Client: The target is a DUF4180 domain-containing protein from Bacteroidota: MQLIAHRIANKNIAELIISKEIFTTLEDATDLMGDVYYQGFDKLIVYQKNINPSFFDLKTKLAGEILQKFATYKLQLAIVGDFNFDSKSLTDFIYESNKGNLINFKSTLQLALN

The starting nanobody is: QVKLEESGGGSVQTGGSLRLTCAASGRTSSIKTMGWFRQAPGKEREFVSGIATKGSSTGYADSVKGRFTISRDNAKNTVDLQMNSLKPEDTAIYYCAAGRGKIIVRNSEFYDYWGQGTQVTVSS

Consultant: All structures and binding outcomes here are computed predictions, not laboratory measurements.

Client: Numbering sequentially along each chain, the first round is Ile104Val + Val105Phe + Arg106Gly in the nanobody's CDR3. The original residues lie along the target's Gln2, Leu3 and Ile4, with Ile104 and Arg106 hydrogen-bonding backbone to backbone with Leu3.

Consultant: Binding is predicted to be far weaker, and no reliable pose emerges. Flexible glycine may loosen the strand-like pairing, or phenylalanine may crowd it.

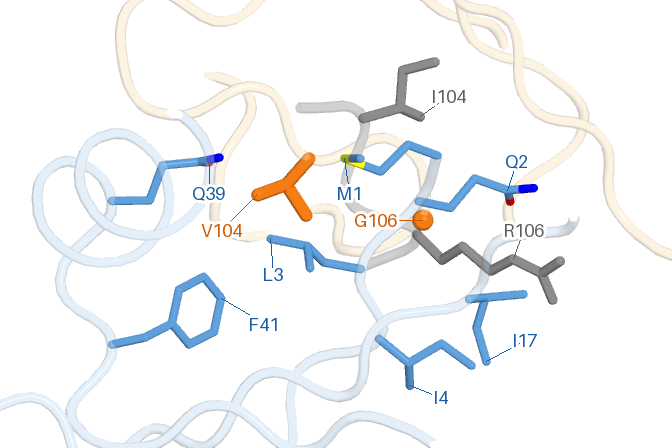
Ile104Val and Arg106Gly overlaid on the template's pose near target Gln2, Leu3 and Ile4, with old side chains gray, new ones orange and target residues blue. Throughout, dashed lines are the polar contacts of just the one model drawn; the text follows the consensus of the predictions, so the two can differ.

Client: What about Ile104Trp + Val105Trp + Asn107Tyr? Ile104 and Val105 meet target Leu3, while Asn107 hydrogen-bonds to target Ala5's backbone.

Consultant: The calculation strongly disfavors it and cannot place the nanobody confidently. These aromatics are probably too bulky so near the target's backbone.

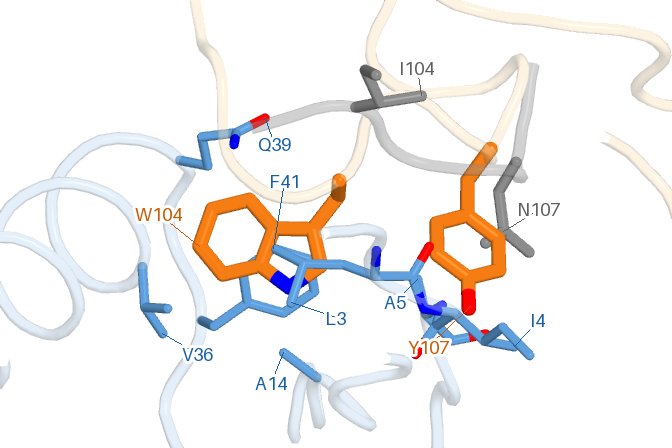
Ile104Trp and Asn107Tyr overlaid on the template's pose near target Leu3, Ala5 and Phe41.

Client: And Ser57Thr + Gly59Ala + Asn107Asp? In CDR2, Ser57 and Gly59 only graze target Met1 and Gln2; Asn107 bonds to target Ala5.

Consultant: By the model, this is much less likely to bind, with no dependable pose. Aspartate lacks asparagine's hydrogen-bond donor, which could matter, though the CDR2 mutations may contribute.

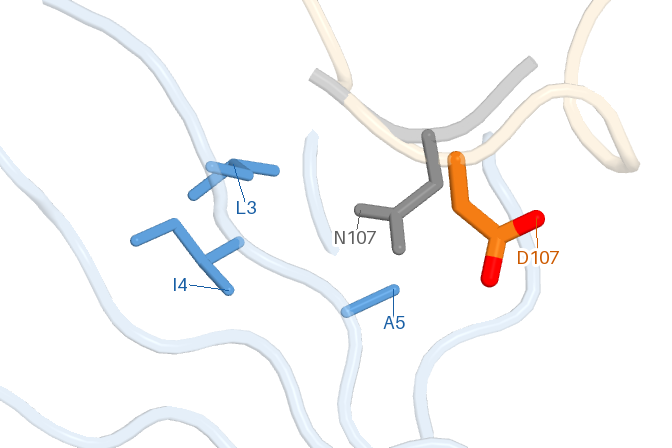
Asn107Asp beside target Leu3, Ile4 and Ala5.

Client: Next is Gly59Thr + Lys102Glu + Arg106Val. Gly59 skims target Gln2, Lys102 rests against target Asp35, and Arg106 contacts target Gln2, Leu3 and Ile4.

Consultant: This is predicted to bind more tightly and becomes the template. Val106 keeps the backbone pairing and packs against target Gln2 and Ile4, while Thr59 also meets Gln2. Glu102's backbone bonds to target Asp35, despite their like charges. The nanobody's Arg100 now reaches target Tyr38. Valine's preference for strands may help, but no mutation is isolated.

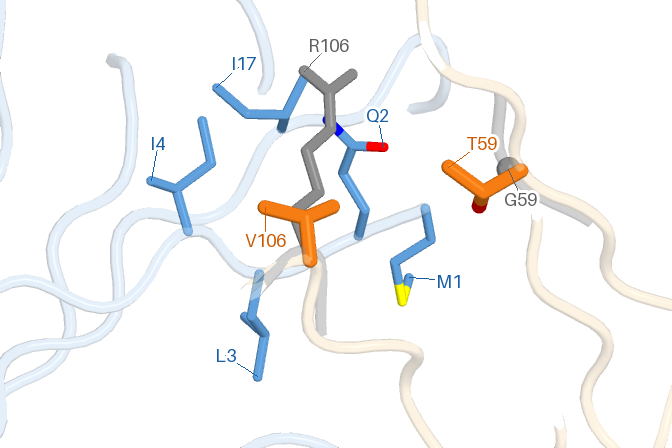
Arg106Val and Gly59Thr near target Met1, Gln2, Leu3 and Ile4.

Client: How does Arg100Lys + Ile103Leu + Val106Asn fare? Arg100 touches target Tyr38, and Val106 target Gln2 and Ile4. Ile103 nestles among target Met1, Gln2, Leu3 and Asp35, its backbone bonding to Asp35 and Gln39.

Consultant: Predicted binding weakens sharply, and the pose shifts. Lys100 loses its contact, Leu103 its hydrogen bonds and Asn106 its packing; Asn107's bond to target Ala5 also goes. Beta-branched side chains may hold this stretch in shape better.

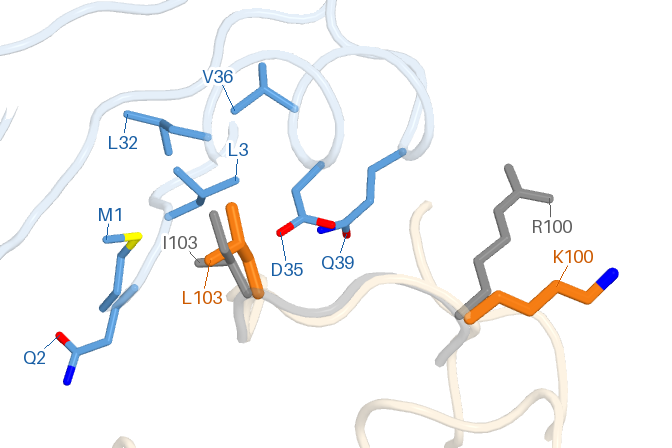
Ile103Leu and Arg100Lys near target Met1, Leu3, Asp35 and Gln39.

Client: Consider Thr59Gly + Asn107Gln + Phe110Tyr. Thr59 touches target Gln2, Asn107 bonds to target Ala5, and CDR3's Phe110 covers target Ala5, Asn12 and Phe41.

Consultant: The calculation sees little difference, so the template stays. Gln107 preserves the bond, and Tyr110 keeps target Ala5 and Phe41. Gly59 makes less contact, but neighboring Thr58 and Tyr60 gain backbone bonds to target Met1 and Gln2, possibly compensating.

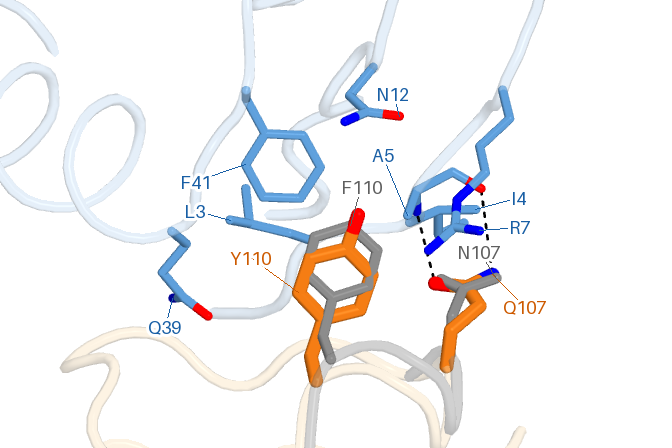
Phe110Tyr and Asn107Gln near target Ala5, Asn12 and Phe41.

Client: What of Arg100Ser + Ile103Pro + Val105Tyr + Phe110Gln? Arg100 meets target Tyr38, Ile103 bridges the target's first strand and its Asp35 helix, and Val105 and Phe110 share target Phe41.

Consultant: It is far less likely to bind, by the model, and docks differently. Ser100 and Gln110 make no lasting contact, Pro103 sits against the helix alone, and Tyr105 merely brushes it. Losing hydrophobic packing and, with proline, a backbone donor probably undoes the original fit.

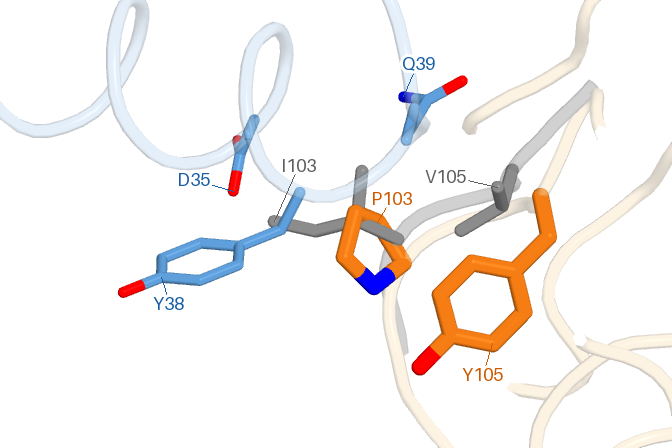
Ile103Pro and Val105Tyr near target Asp35, Tyr38 and Gln39, with the old binder overlaid on the new pose.

Client: And Gly101His + Asn107Lys + Phe110Asp? Gly101 lightly touches target Asp35 and Gln39; Asn107 and Phe110 both contact target Ala5.

Consultant: This is heavily disfavored by the calculation, with no trustworthy pose. A charged aspartate seems poorly suited to the hydrophobic patch at target Ala5 and Phe41.

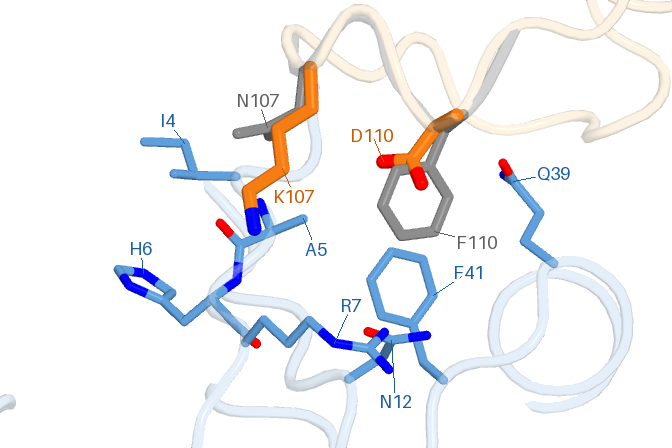
Phe110Asp and Asn107Lys overlaid on the template's pose near target Ala5, Arg7 and Phe41.

Client: Now Ser56Gly + Glu102Lys + Phe110Tyr. CDR2's Ser56 has no consistent contact, Glu102 adjoins target Asp35, and Phe110 covers target Ala5, Asn12 and Phe41.

Consultant: Predicted binding is about unchanged, and the template stands. Gly56 stays uninvolved, and Tyr110 drops only target Asn12. Lys102 packs against Asp35 and keeps the backbone bond. Relieving the repulsion brings no evident gain, suggesting charge matters little here.

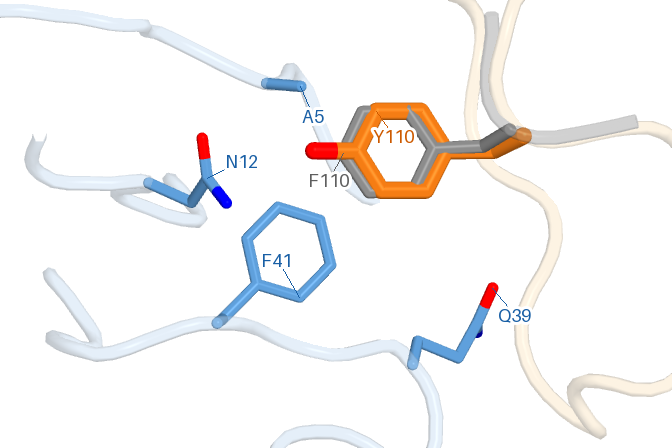
Phe110Tyr near target Ala5, Asn12 and Phe41.

Client: What about Glu102Lys + Val106Leu + Asn107Trp? These positions contact target Asp35, Gln2 through Ile4, and Ala5, respectively.

Consultant: The model expects much weaker binding and finds no convincing pose. Lys102 is tolerated elsewhere, so suspicion falls on leucine's different shape or tryptophan displacing the bonding amide.

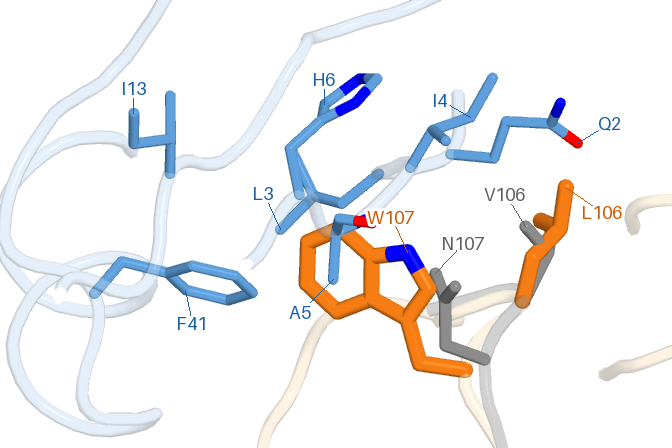
Val106Leu and Asn107Trp overlaid on the template's pose near target Gln2, Ile4 and Ala5.

Client: Then Gly101Pro + Glu102Trp + Ile103Val + Ile104Met? This stretch runs from target Asp35 and Gln39 to Ile104's backbone pairing with target Leu3.

Consultant: It is predicted to weaken binding greatly, leaving the pose uncertain. Proline may distort the loop, while valine offers less packing than Ile103.

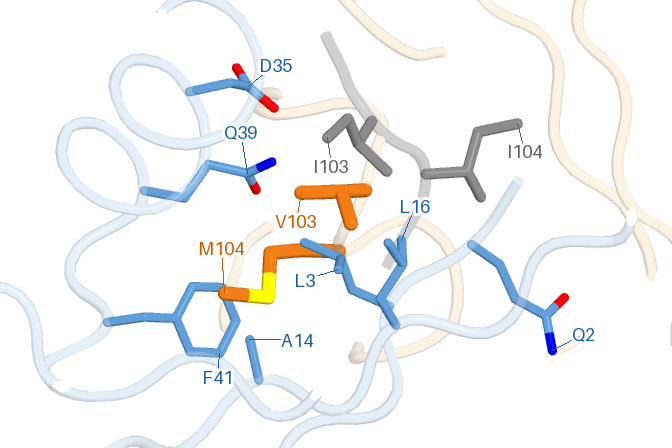
Ile103Val and Ile104Met overlaid on the template's pose near target Leu3, Asp35 and Gln39.

Client: How about Ser57Asn + Gly101Pro + Phe110Ile? Ser57 grazes target Met1, Gly101 skirts the target's helix, and Phe110 lies against target Phe41.

Consultant: Binding becomes far less likely in the model, and no clear pose forms. Proline's rigidity or the missing aromatic ring could be responsible; Asn57's own effect cannot be separated.

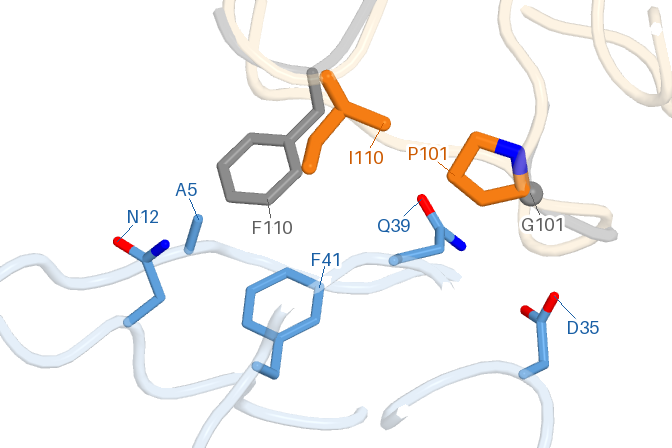
Phe110Ile and Gly101Pro overlaid on the template's pose near target Ala5, Asp35 and Phe41.

Client: Take Ser57Phe + Thr59Asn + Ile104Val + Phe110Tyr. The old residues meet target Met1, Gln2, Leu3 and Phe41, respectively, Ser57 only faintly.

Consultant: This is predicted to bind more weakly. Yet Phe57 reaches target Lys20, Asn59 hydrogen-bonds to target Met1 and Gln2, Val104 stays paired, and Tyr110 retains its packing on target Phe41. The contacts don't explain the decline.

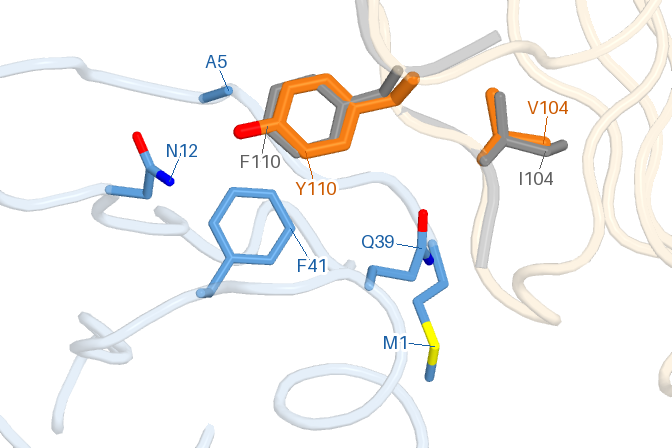
Phe110Tyr and Ile104Val near target Met1, Ala5 and Phe41.

Client: And Gly101Ser + Ile104Phe + Val105Pro + Phe110Val? Gly101 borders target Asp35, Ile104 and Val105 contact target Leu3, and Phe110 meets target Phe41.

Consultant: The calculation disfavors it by a wide margin, without settling on a pose. Proline likely disrupts the paired strand, and valine may be too small to replace Phe110.

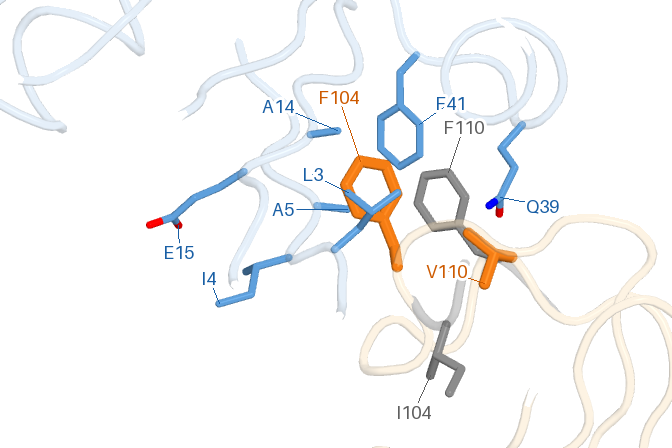
Ile104Phe and Phe110Val overlaid on the template's pose near target Leu3, Ala5 and Phe41.

Client: What happens with Gly101Asn + Glu102Tyr + Val105Ile? Gly101 and Glu102 adjoin target Asp35; Val105 packs against target Leu3 and Phe41.

Consultant: Predicted binding drops steeply. Ile105 keeps valine's contacts, but Tyr102's backbone bond moves to target Gln39, and Asn101 only brushes that residue. Arg100 loses target Tyr38, and Ile103 its bond to Asp35. Added bulk may nudge the loop along the helix.

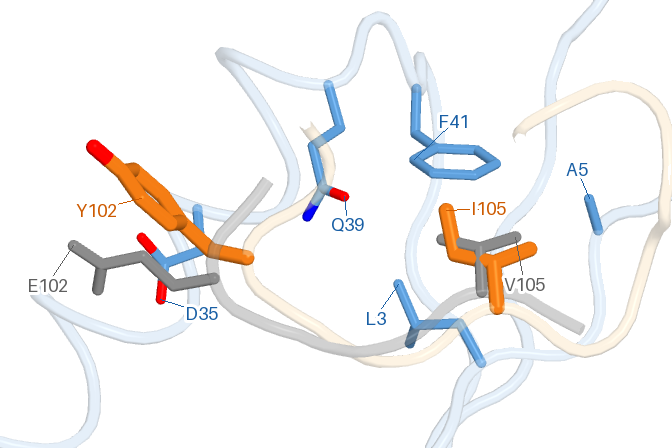
Val105Ile and Glu102Tyr near target Leu3, Asp35, Gln39 and Phe41.

Client: Next comes Arg100Ser + Glu102Tyr + Ile104Phe. These residues contact target Tyr38, Asp35 and Leu3, respectively.

Consultant: It is about as likely to bind, by the model, so the template remains. Ser100 loses contact, while Tyr102 and Phe104 keep their backbone bonds. Phe110 trades target Ala5 and Asn12 for Gln39. Tyr102's tolerance here points to Asn101 or Ile105 as the previous round's problem.

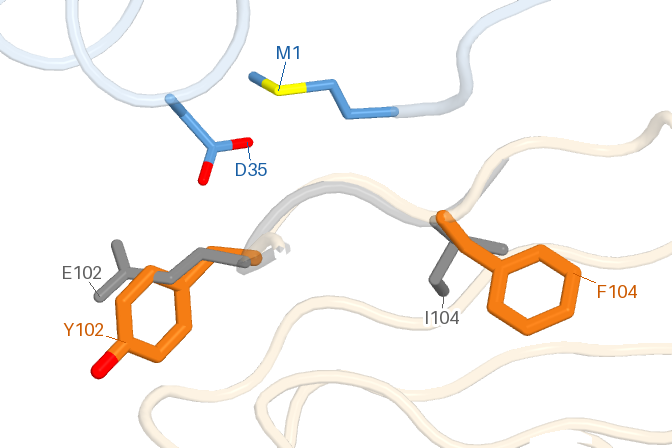
Glu102Tyr and Ile104Phe near target Met1 and Asp35.

Client: And Ser57Asn + Thr59Gly + Glu102Lys + Phe110Tyr? Ser57 skims target Met1; the others meet target Gln2, Asp35 and the Phe41 patch, respectively.

Consultant: This is predicted to strengthen binding and becomes the template. Asn57 packs against target Met1 and hydrogen-bonds to its backbone. Gly59 makes little contact, Lys102 rests on target Asp35, and Tyr110 covers target Ala5 and Phe41. The other mutations all appear in neutral rounds, so Asn57's longer reach is a plausible, though unisolated, cause.

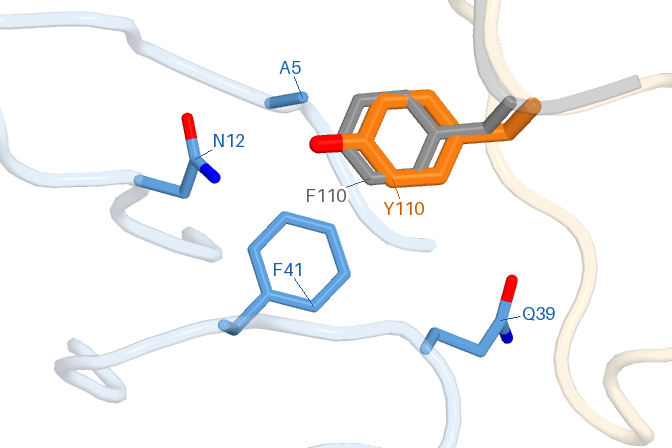
Phe110Tyr beside target Ala5, Asn12, Gln39 and Phe41.

Client: What about Gly101Met + Lys102His + Ile104Leu + Asn107Trp? Gly101 and Lys102 face the target's helix, Ile104 contacts target Gln2 and Leu3, and Asn107 bonds to target Ala5.

Consultant: Much weaker binding is predicted, with no reliable pose. Bulk at positions 101 and 107 is again the likely trouble.

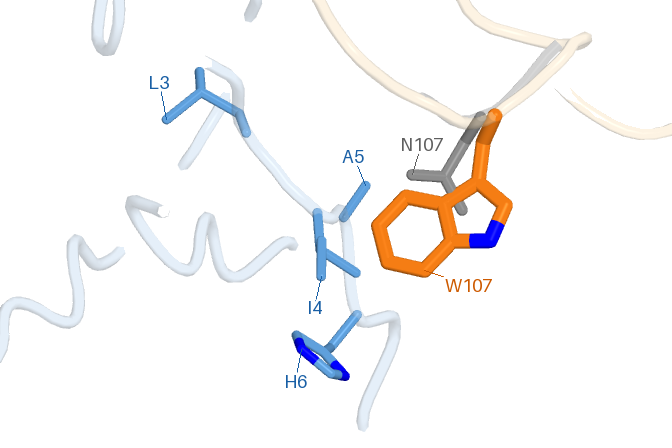
Asn107Trp overlaid on the template's pose near target Ile4, Ala5 and His6.

Client: Which design is best overall, and what does this target want?

Consultant: The best carries Ser57Asn + Arg106Val + Phe110Tyr relative to the start, with positions 59 and 102 back to their original residues. It is predicted to bind far more tightly, with a confidently modelled interface: QVKLEESGGGSVQTGGSLRLTCAASGRTSSIKTMGWFRQAPGKEREFVSGIATKGSNTGYADSVKGRFTISRDNAKNTVDLQMNSLKPEDTAIYYCAAGRGKIIVVNSEYYDYWGQGTQVTVSS

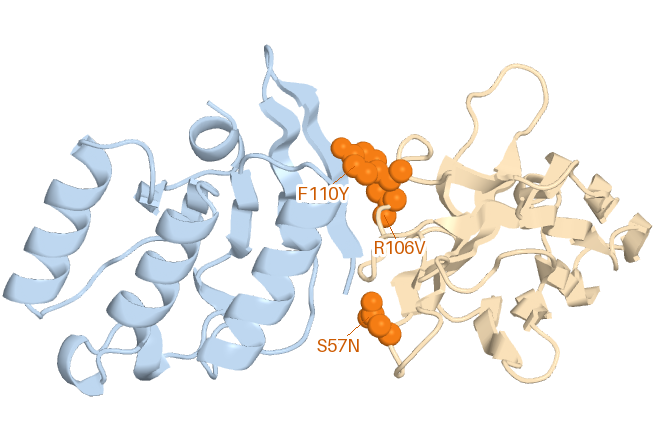
The final complex, with the target pale blue, the nanobody pale orange and side chains differing from the start as orange spheres.

Consultant: The predictions favor a CDR3 that pairs with the target's first strand, through the backbones of nanobody positions 104 and 106, while leaning on the Asp35 helix. They prefer isoleucine at 103 between strand and helix, compact valines at 105 and 106, an amide at 107 for target Ala5's backbone, and phenylalanine or tyrosine at 110 against target Phe41. In CDR2, asparagine at 57 appears to suit target Met1.

Positions 100, 102 and 104 tolerate some variety. The predictions argue against replacing Gly101, putting proline in this stretch of CDR3, enlarging Val105, placing charges or aromatics at 107, or removing the ring at 110. Because mutations always come in groups, these preferences remain inferences.